A histidine on a helix, flanked by lysines, a valine, a threonine and an aspartate, marks the site where a nanobody is modelled against a bacterial response regulator transcription factor, possibly just one domain of it. The structures and effects described here all come from computation, and none has been checked in the laboratory.

Target: MTDSKTILIIEDEKVILHTLKDFLEVEGYDVLIAGNGLVALELLNNTPMPDLLLLDMKMPKMNGWEFARAYSENFKERAPIIVATAAVDAEQRARDVNAIDWVEKPFNLDILLEKIKKYTFQ

Starting nanobody: QVQLQESGGGLVQPGGSLRLSCAASGSGFSDYLLGWYRQDPGKGRELVALIADDGKTDYAGSVKGRFTISRDNAKNTVYLEMSSLKPEDTAVYYCNARDAYDPRGGGGFWGQGTQVTVSS

This is the structural model for those sequences.
Amino acid sequence: MTDSKTILIIEDEKVILHTLKDFLEVEGYDVLIAGNGLVALELLNNTPMPDLLLLDMKMPKMNGWEFARAYSENFKERAPIIVATAAVDAEQRARDVNAIDWVEKPFNLDILLEKIKKYTFQ
Amino acid sequence: QVQLQESGGGLVQPGGSLRLSCAASGSGFSDYLLGWYRQDPGKGRELVALIADDGKTDYAGSVKGRFTISRDNAKNTVYLEMSSLKPEDTAVYYCNARDAYDPRGGGGFWGQGTQVTVSS
């Protein structure tokens, strides 16, 4: 029985999504993926709650703000969120959705991994 | 189902160039995320380059500026143009095709690999 942590990546750009997935799997994480907030909500209704969410703020169909609102409204026990954004106001965007932290895009993978380890206690 | 066949590998001197091709059979090629990976003996596979159905690309830092991934959906083929080759580029190169939005992120379909050897 594995005790690996599960990360849900919510990101609409396919190459970013899979670069991160490949990277995190090499680091020992189980990874779930969703291309937009609607798919993410559906996945969360049908799987155990992941240990951490990595949330892109700009996405089609349901952006990160809309996702975060629906997430808080529909789930009592919720994994923490790290926000990913290219915006210079990334810290404010993280506060707007009650995220535990943020990372800038394009990703520095070492910085991202350090933050993921911090919030998954690895 | 998709079956993938790589070609174009070989022996080349440092600074040389090669073009890898990966031909796909089956349906749905134009919808897949396509990639090239490489593997040294005894190590895991390393991402080299990705190209999505909308043409967006990403590259490993070690190859950026030297390698170019492209796709030709009419020919069901993905390419890797490699230039300024270095001995550390020596590896078996694998082609991959996957459904970009499978929630489990399954590994998709893999080719059998083609050897690239960069040696003087």

Residues are numbered sequentially along each chain, without an antibody numbering scheme. The histidine is the target's H18, surrounded at the start by the nanobody's L33, L50, R98 and A100. CDR2 lies against the target's E13, K14 and V15, while CDR3 reaches across to its strand residues L32 and I33. Every swap is in the nanobody, and each trial is made on, and compared with, the best design so far.

Trial 1 combines A52->D in CDR2 with Y101->D in CDR3, and the result is a better predicted binder. D52 keeps the alanine's contact with the target's K14 and adds one with V15. Y101 had hydrogen-bonded to the backbone of the target's D12 and rested against K14, L17 and G35, whereas D101 only grazes K14. Extra negative charge near that lysine may outweigh the lost ring, though neither swap can be credited alone. Both are carried forward.

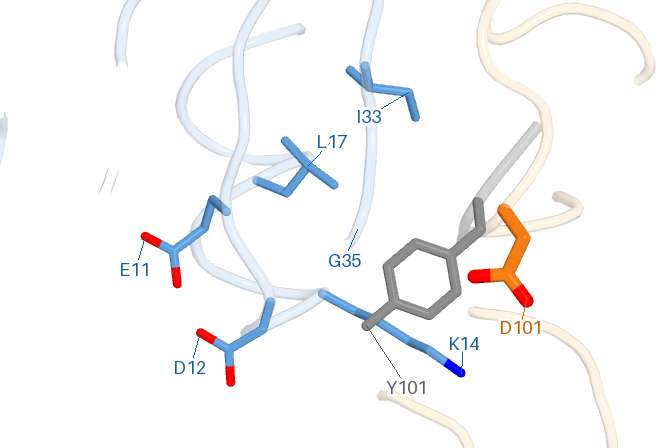
Y101->D near the target's D12, K14, L17 and G35, with the old side chain in gray, the new one in orange and target residues in blue. Only one of the repeated predictions is pictured each time, with dashes for its possible hydrogen bonds; the text counts only contacts that most of the models share.

Trial 2, I51->Y with T57->E, gives a much poorer predicted binder. Both original CDR2 residues merely brush the target's V15, and the variant cannot be placed on the target with confidence. Such faint contacts do not explain so large a loss.

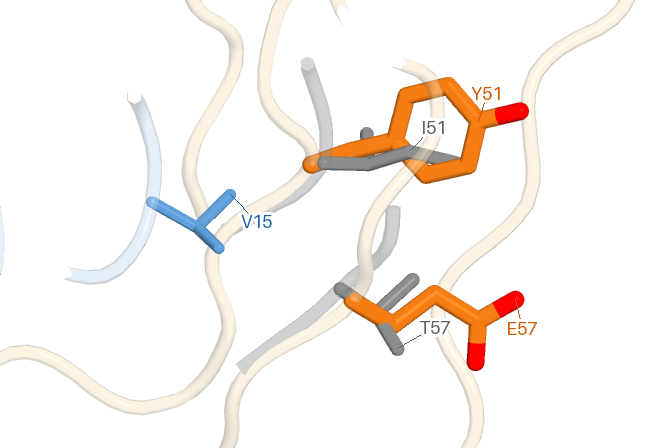
I51->Y and T57->E near the target's V15, with the variant laid onto the earlier design's pose.

In trial 3, L50->Y makes the nanobody a far poorer predicted binder. The CDR2 leucine sits against the target's V15 and H18, and with tyrosine no reliable pose emerges. A rigid, hydroxyl-tipped ring probably fits badly in a space that suits a branched aliphatic chain.

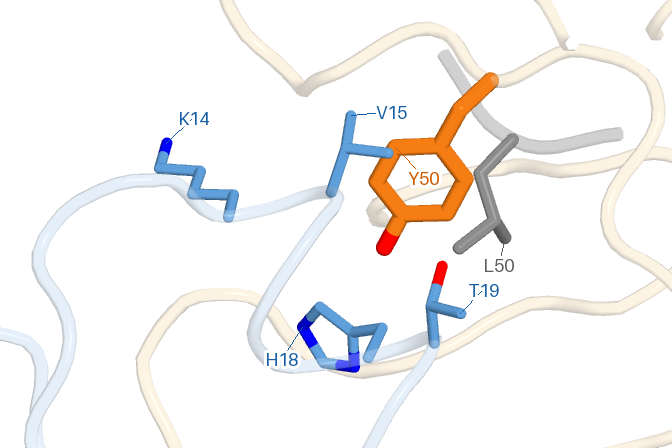
L50->Y among the target's K14, V15, H18 and T19.

Trial 4 pairs D102->S with R104->A in CDR3 and yields a poorer predicted binder. Position 102 just skims the target's I33 either way. R104 had lain against the target's L32, but alanine makes only glancing contact with K21, V31 and L32. Shortening that side chain is a plausible cause, although the serine may contribute.

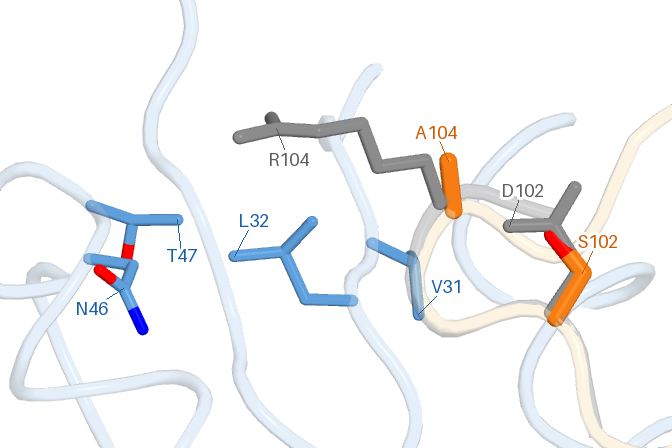
R104->A and D102->S near the target's V31, L32, N46 and T47.

With L50->Y and D99->S, trial 5 is a much poorer predicted binder, and its placement is uncertain. D99, in CDR3, had only a marginal contact with the target's H18. Tyrosine at 50 was enough to cause such a loss alone, so the serine evidently fails to rescue it.

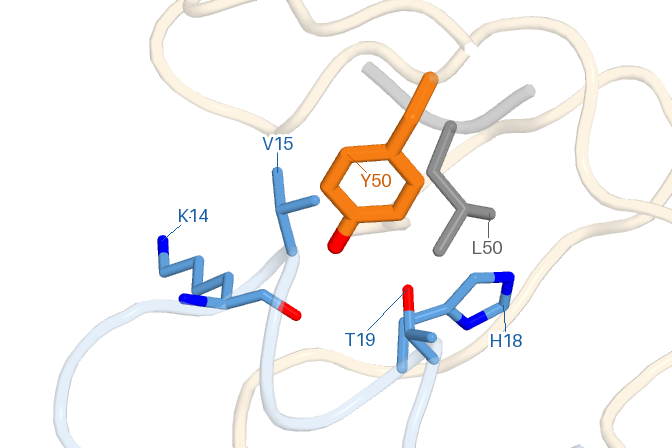
L50->Y beside the target's V15, H18 and T19.

Trial 6 makes the single CDR2 swap D58->N and produces a better predicted binder. Asparagine, like aspartate, leans on the target's V15 and hydrogen-bonds to T19, so the contacts alone do not account for the gain. A neutral amide may be less costly to shield from water beside a valine than a charged carboxylate. N58 joins the best design so far.

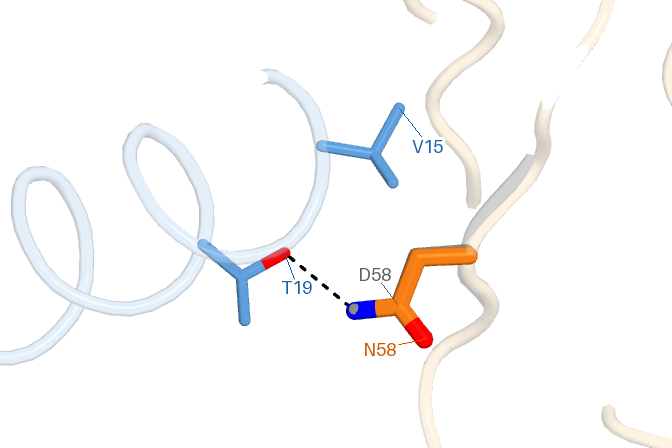
D58->N beside the target's V15 and T19.

R98->H, in trial 7, leaves a far poorer predicted binder. The CDR3 arginine lies against the target's H18, hydrogen-bonds to it and forms a salt bridge with D22. Histidine retains only the hydrogen bond. Being shorter and mostly uncharged, it apparently cannot serve both target residues at once.

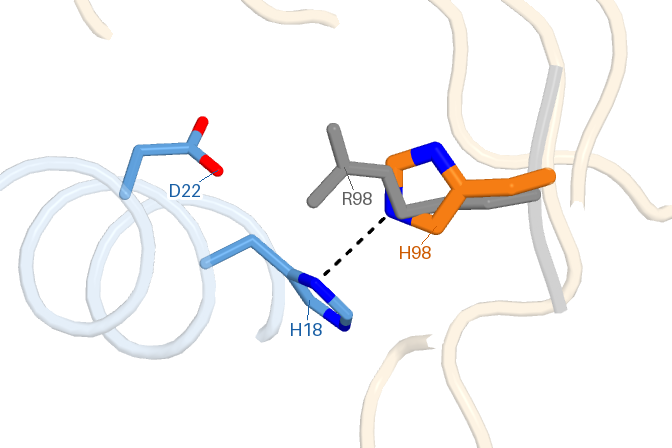
R98->H with the target's H18 and D22.

Trial 8 tests I51->Y alone, and the variant is a much poorer predicted binder. Either side chain scarcely reaches the target's V15, so the interface offers no explanation. This position usually points into the nanobody's core, where tyrosine could distort CDR2. The same swap may well account for trial 2.

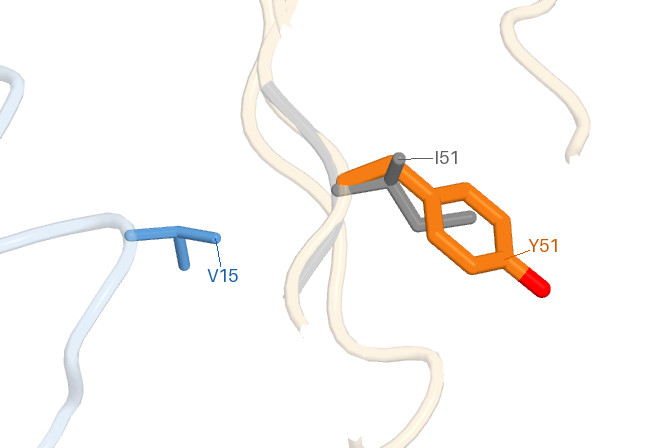
I51->Y near the target's V15.

In trial 9, P103->V and G105->W together make a far poorer predicted binder. Valine preserves the proline's contact with the target's L43, but the backbone-to-backbone hydrogen bond with I33 disappears. Tryptophan meets the target's D30, while the glycine's backbone hydrogen bond to K21 is lost. Proline restricts a backbone and glycine permits unusual turns, so replacing them probably reshapes CDR3.

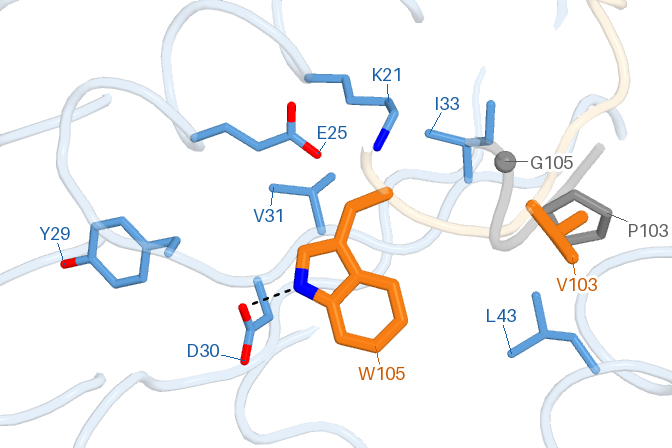
P103->V and G105->W near the target's K21, D30, I33 and L43.

Trial 10 brings together L50->F and D101->E, giving a much poorer predicted binder with no dependable pose. D101 was only lightly touching the target's K14, whereas L50 was seated on V15 and H18. The result fits the idea that ring bulk, even without a hydroxyl, is unwelcome at 50, but the glutamate's share is unknown.

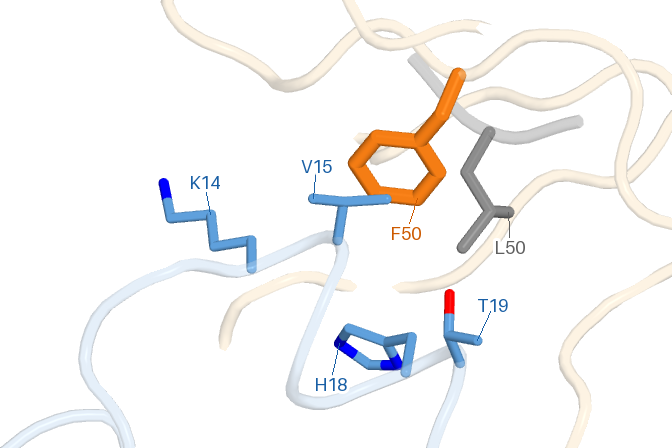
L50->F among the target's K14, V15, H18 and T19.

The CDR2 swaps of trial 11, K56->F and N58->W, also give a far poorer predicted binder. K56 had formed a salt bridge with the target's E13, and N58 had engaged V15 and T19. The variant has no trustworthy pose, but phenylalanine cannot pair charges and tryptophan is probably too large for the asparagine's place.

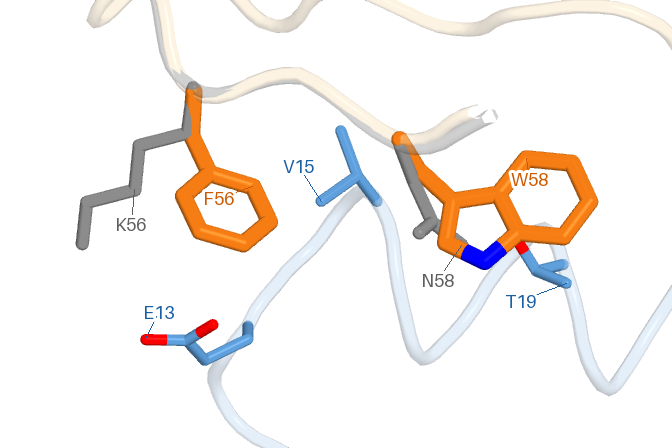
K56->F and N58->W near the target's E13, V15 and T19, with the variant laid onto the earlier design's pose.

Trial 12 makes D52->E and D53->L, and a much poorer predicted binder results. Beforehand, D52 rests against the target's K14 and V15, and D53 forms a salt bridge with K14. Afterwards the complex cannot be modelled confidently. Leucine removes a charge partner for the lysine, and the longer glutamate may crowd its neighbours.

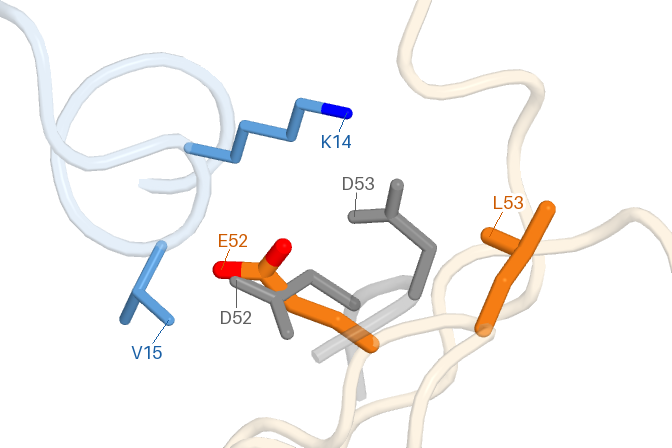
D52->E and D53->L beside the target's K14 and V15.

L50->G with I51->L, in trial 13, is a far poorer predicted binder. Glycine loses the target's H18 and hardly reaches V15, while position 51 stays peripheral. The nanobody's L33 gains contact with the target's K14 and V15, and its K56 with E13. However, D52 leaves V15, and the hydrogen bonds from framework Y37 to the target's D22 and from N58 to its T19 break. The interface appears to shift around the vacated space, suggesting that position 50 can be too small as well as too large.

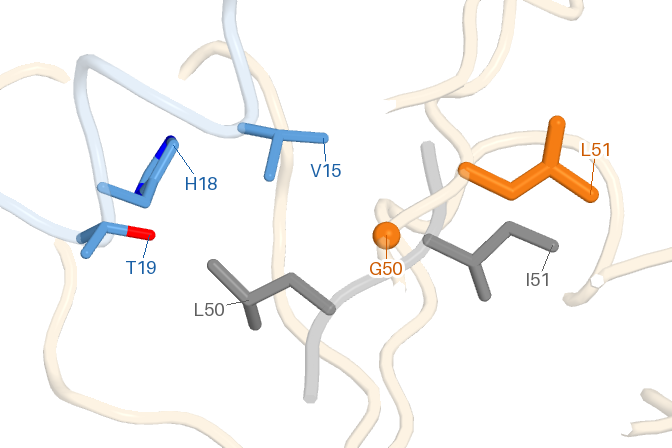
L50->G and I51->L near the target's V15, H18 and T19.

Trial 14 introduces D102->I and R104->K, making a better predicted binder. R104 by now only brushes the target's L32, N46 and T47, whereas lysine settles against L32. Isoleucine remains as distant a neighbour of the target's I33 as aspartate was, and elsewhere the nanobody's A100 gains side contact with H18. Read with trial 4, this suggests that L32 favours a long side chain opposite it, although neither swap is isolated. Both are retained.

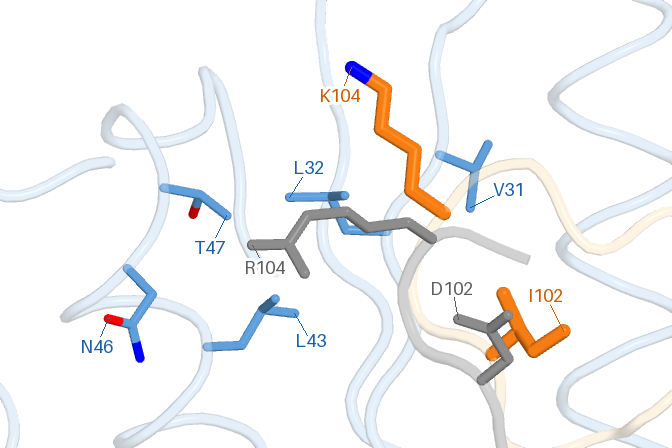
R104->K and D102->I near the target's L32, L43, N46 and T47.

In trial 15, A100->M and P103->L yield a much poorer predicted binder. Methionine keeps the contact with the target's K14 and the backbone hydrogen bond to H18, but no longer nestles against that histidine. Leucine, like valine earlier, reaches the target's L43 yet loses the backbone bond to I33. A close approach of like charges, between the nanobody's R98 and the target's K21, is relieved, but evidently does not compensate.

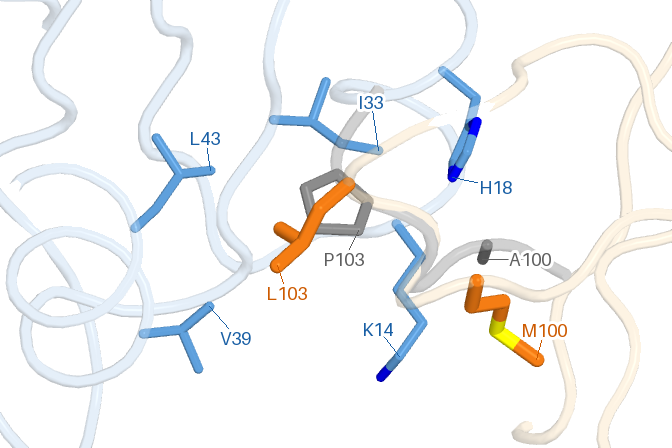
A100->M and P103->L near the target's K14, H18, I33 and L43.

Trial 16, L33->E in CDR1 with P103->M, is a far poorer predicted binder whose pose is unresolved. Glutamate puts a charge where leucine covered the target's H18, and methionine replaces the proline that engaged I33 and L43. Either could be responsible.

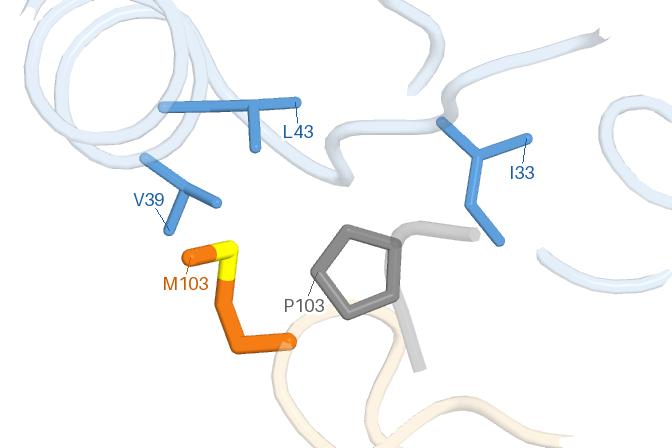
P103->M near the target's I33, V39 and L43, with the variant laid onto the earlier design's pose.

Trial 17 applies L50->Y to the updated design and again gives a much poorer predicted binder. No convincing pose replaces the one with leucine against the target's V15 and H18, so the intervening swaps do not seem to make room for a ring.

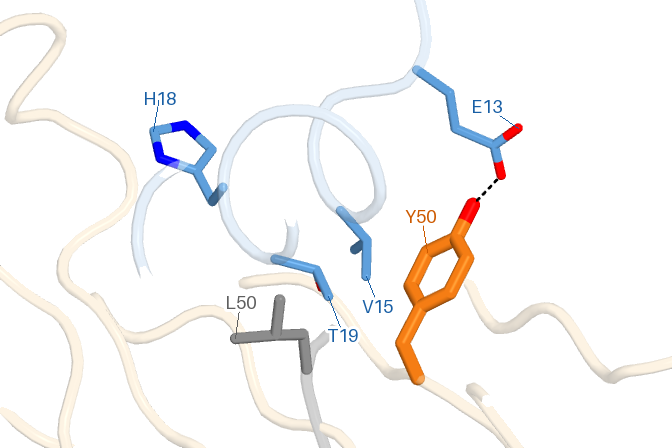
L50->Y near the target's E13, V15, H18 and T19.

The best design overall is that of trial 14, which carries A52->D, D58->N, Y101->D, D102->I and R104->K. It is a far better predicted binder than the starting nanobody, and its interface is modelled with confidence.

Final nanobody: QVQLQESGGGLVQPGGSLRLSCAASGSGFSDYLLGWYRQDPGKGRELVALIDDDGKTNYAGSVKGRFTISRDNAKNTVYLEMSSLKPEDTAVYYCNARDADIPKGGGGFWGQGTQVTVSS

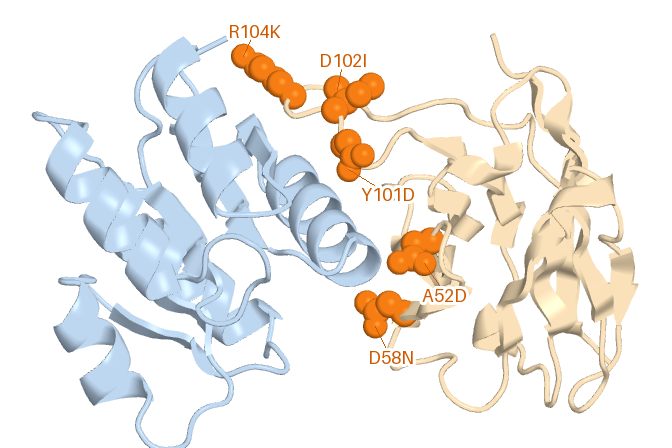
The final complex, with the target in pale blue, the nanobody in pale orange and side chains that differ from the start as orange spheres.

The predictions favour a binder that encloses the target's H18 with compact nonpolar side chains: L33, a small A100 and the medium-sized L50, which also covers V15. They favour a long, positive R98 spanning the target's H18 and D22, supported by Y37 at D22 and L47 at T19. The target's K14 is matched by aspartates at 52 and 53, and its V15 and T19 by a neutral hydrogen-bonding amide at 58. Along the target's strand, the preferred design holds P103 against I33, with L43 close by, and lays K104 on L32.

The clearest swaps to avoid are tyrosine at 50 or 51 and histidine at 98. On weaker evidence, from paired swaps, the predictions also disfavour phenylalanine or glycine at 50, aromatics at 56 and 58, loss of the charge at 53, alanine at 104, and replacement of L33, A100, P103 or G105.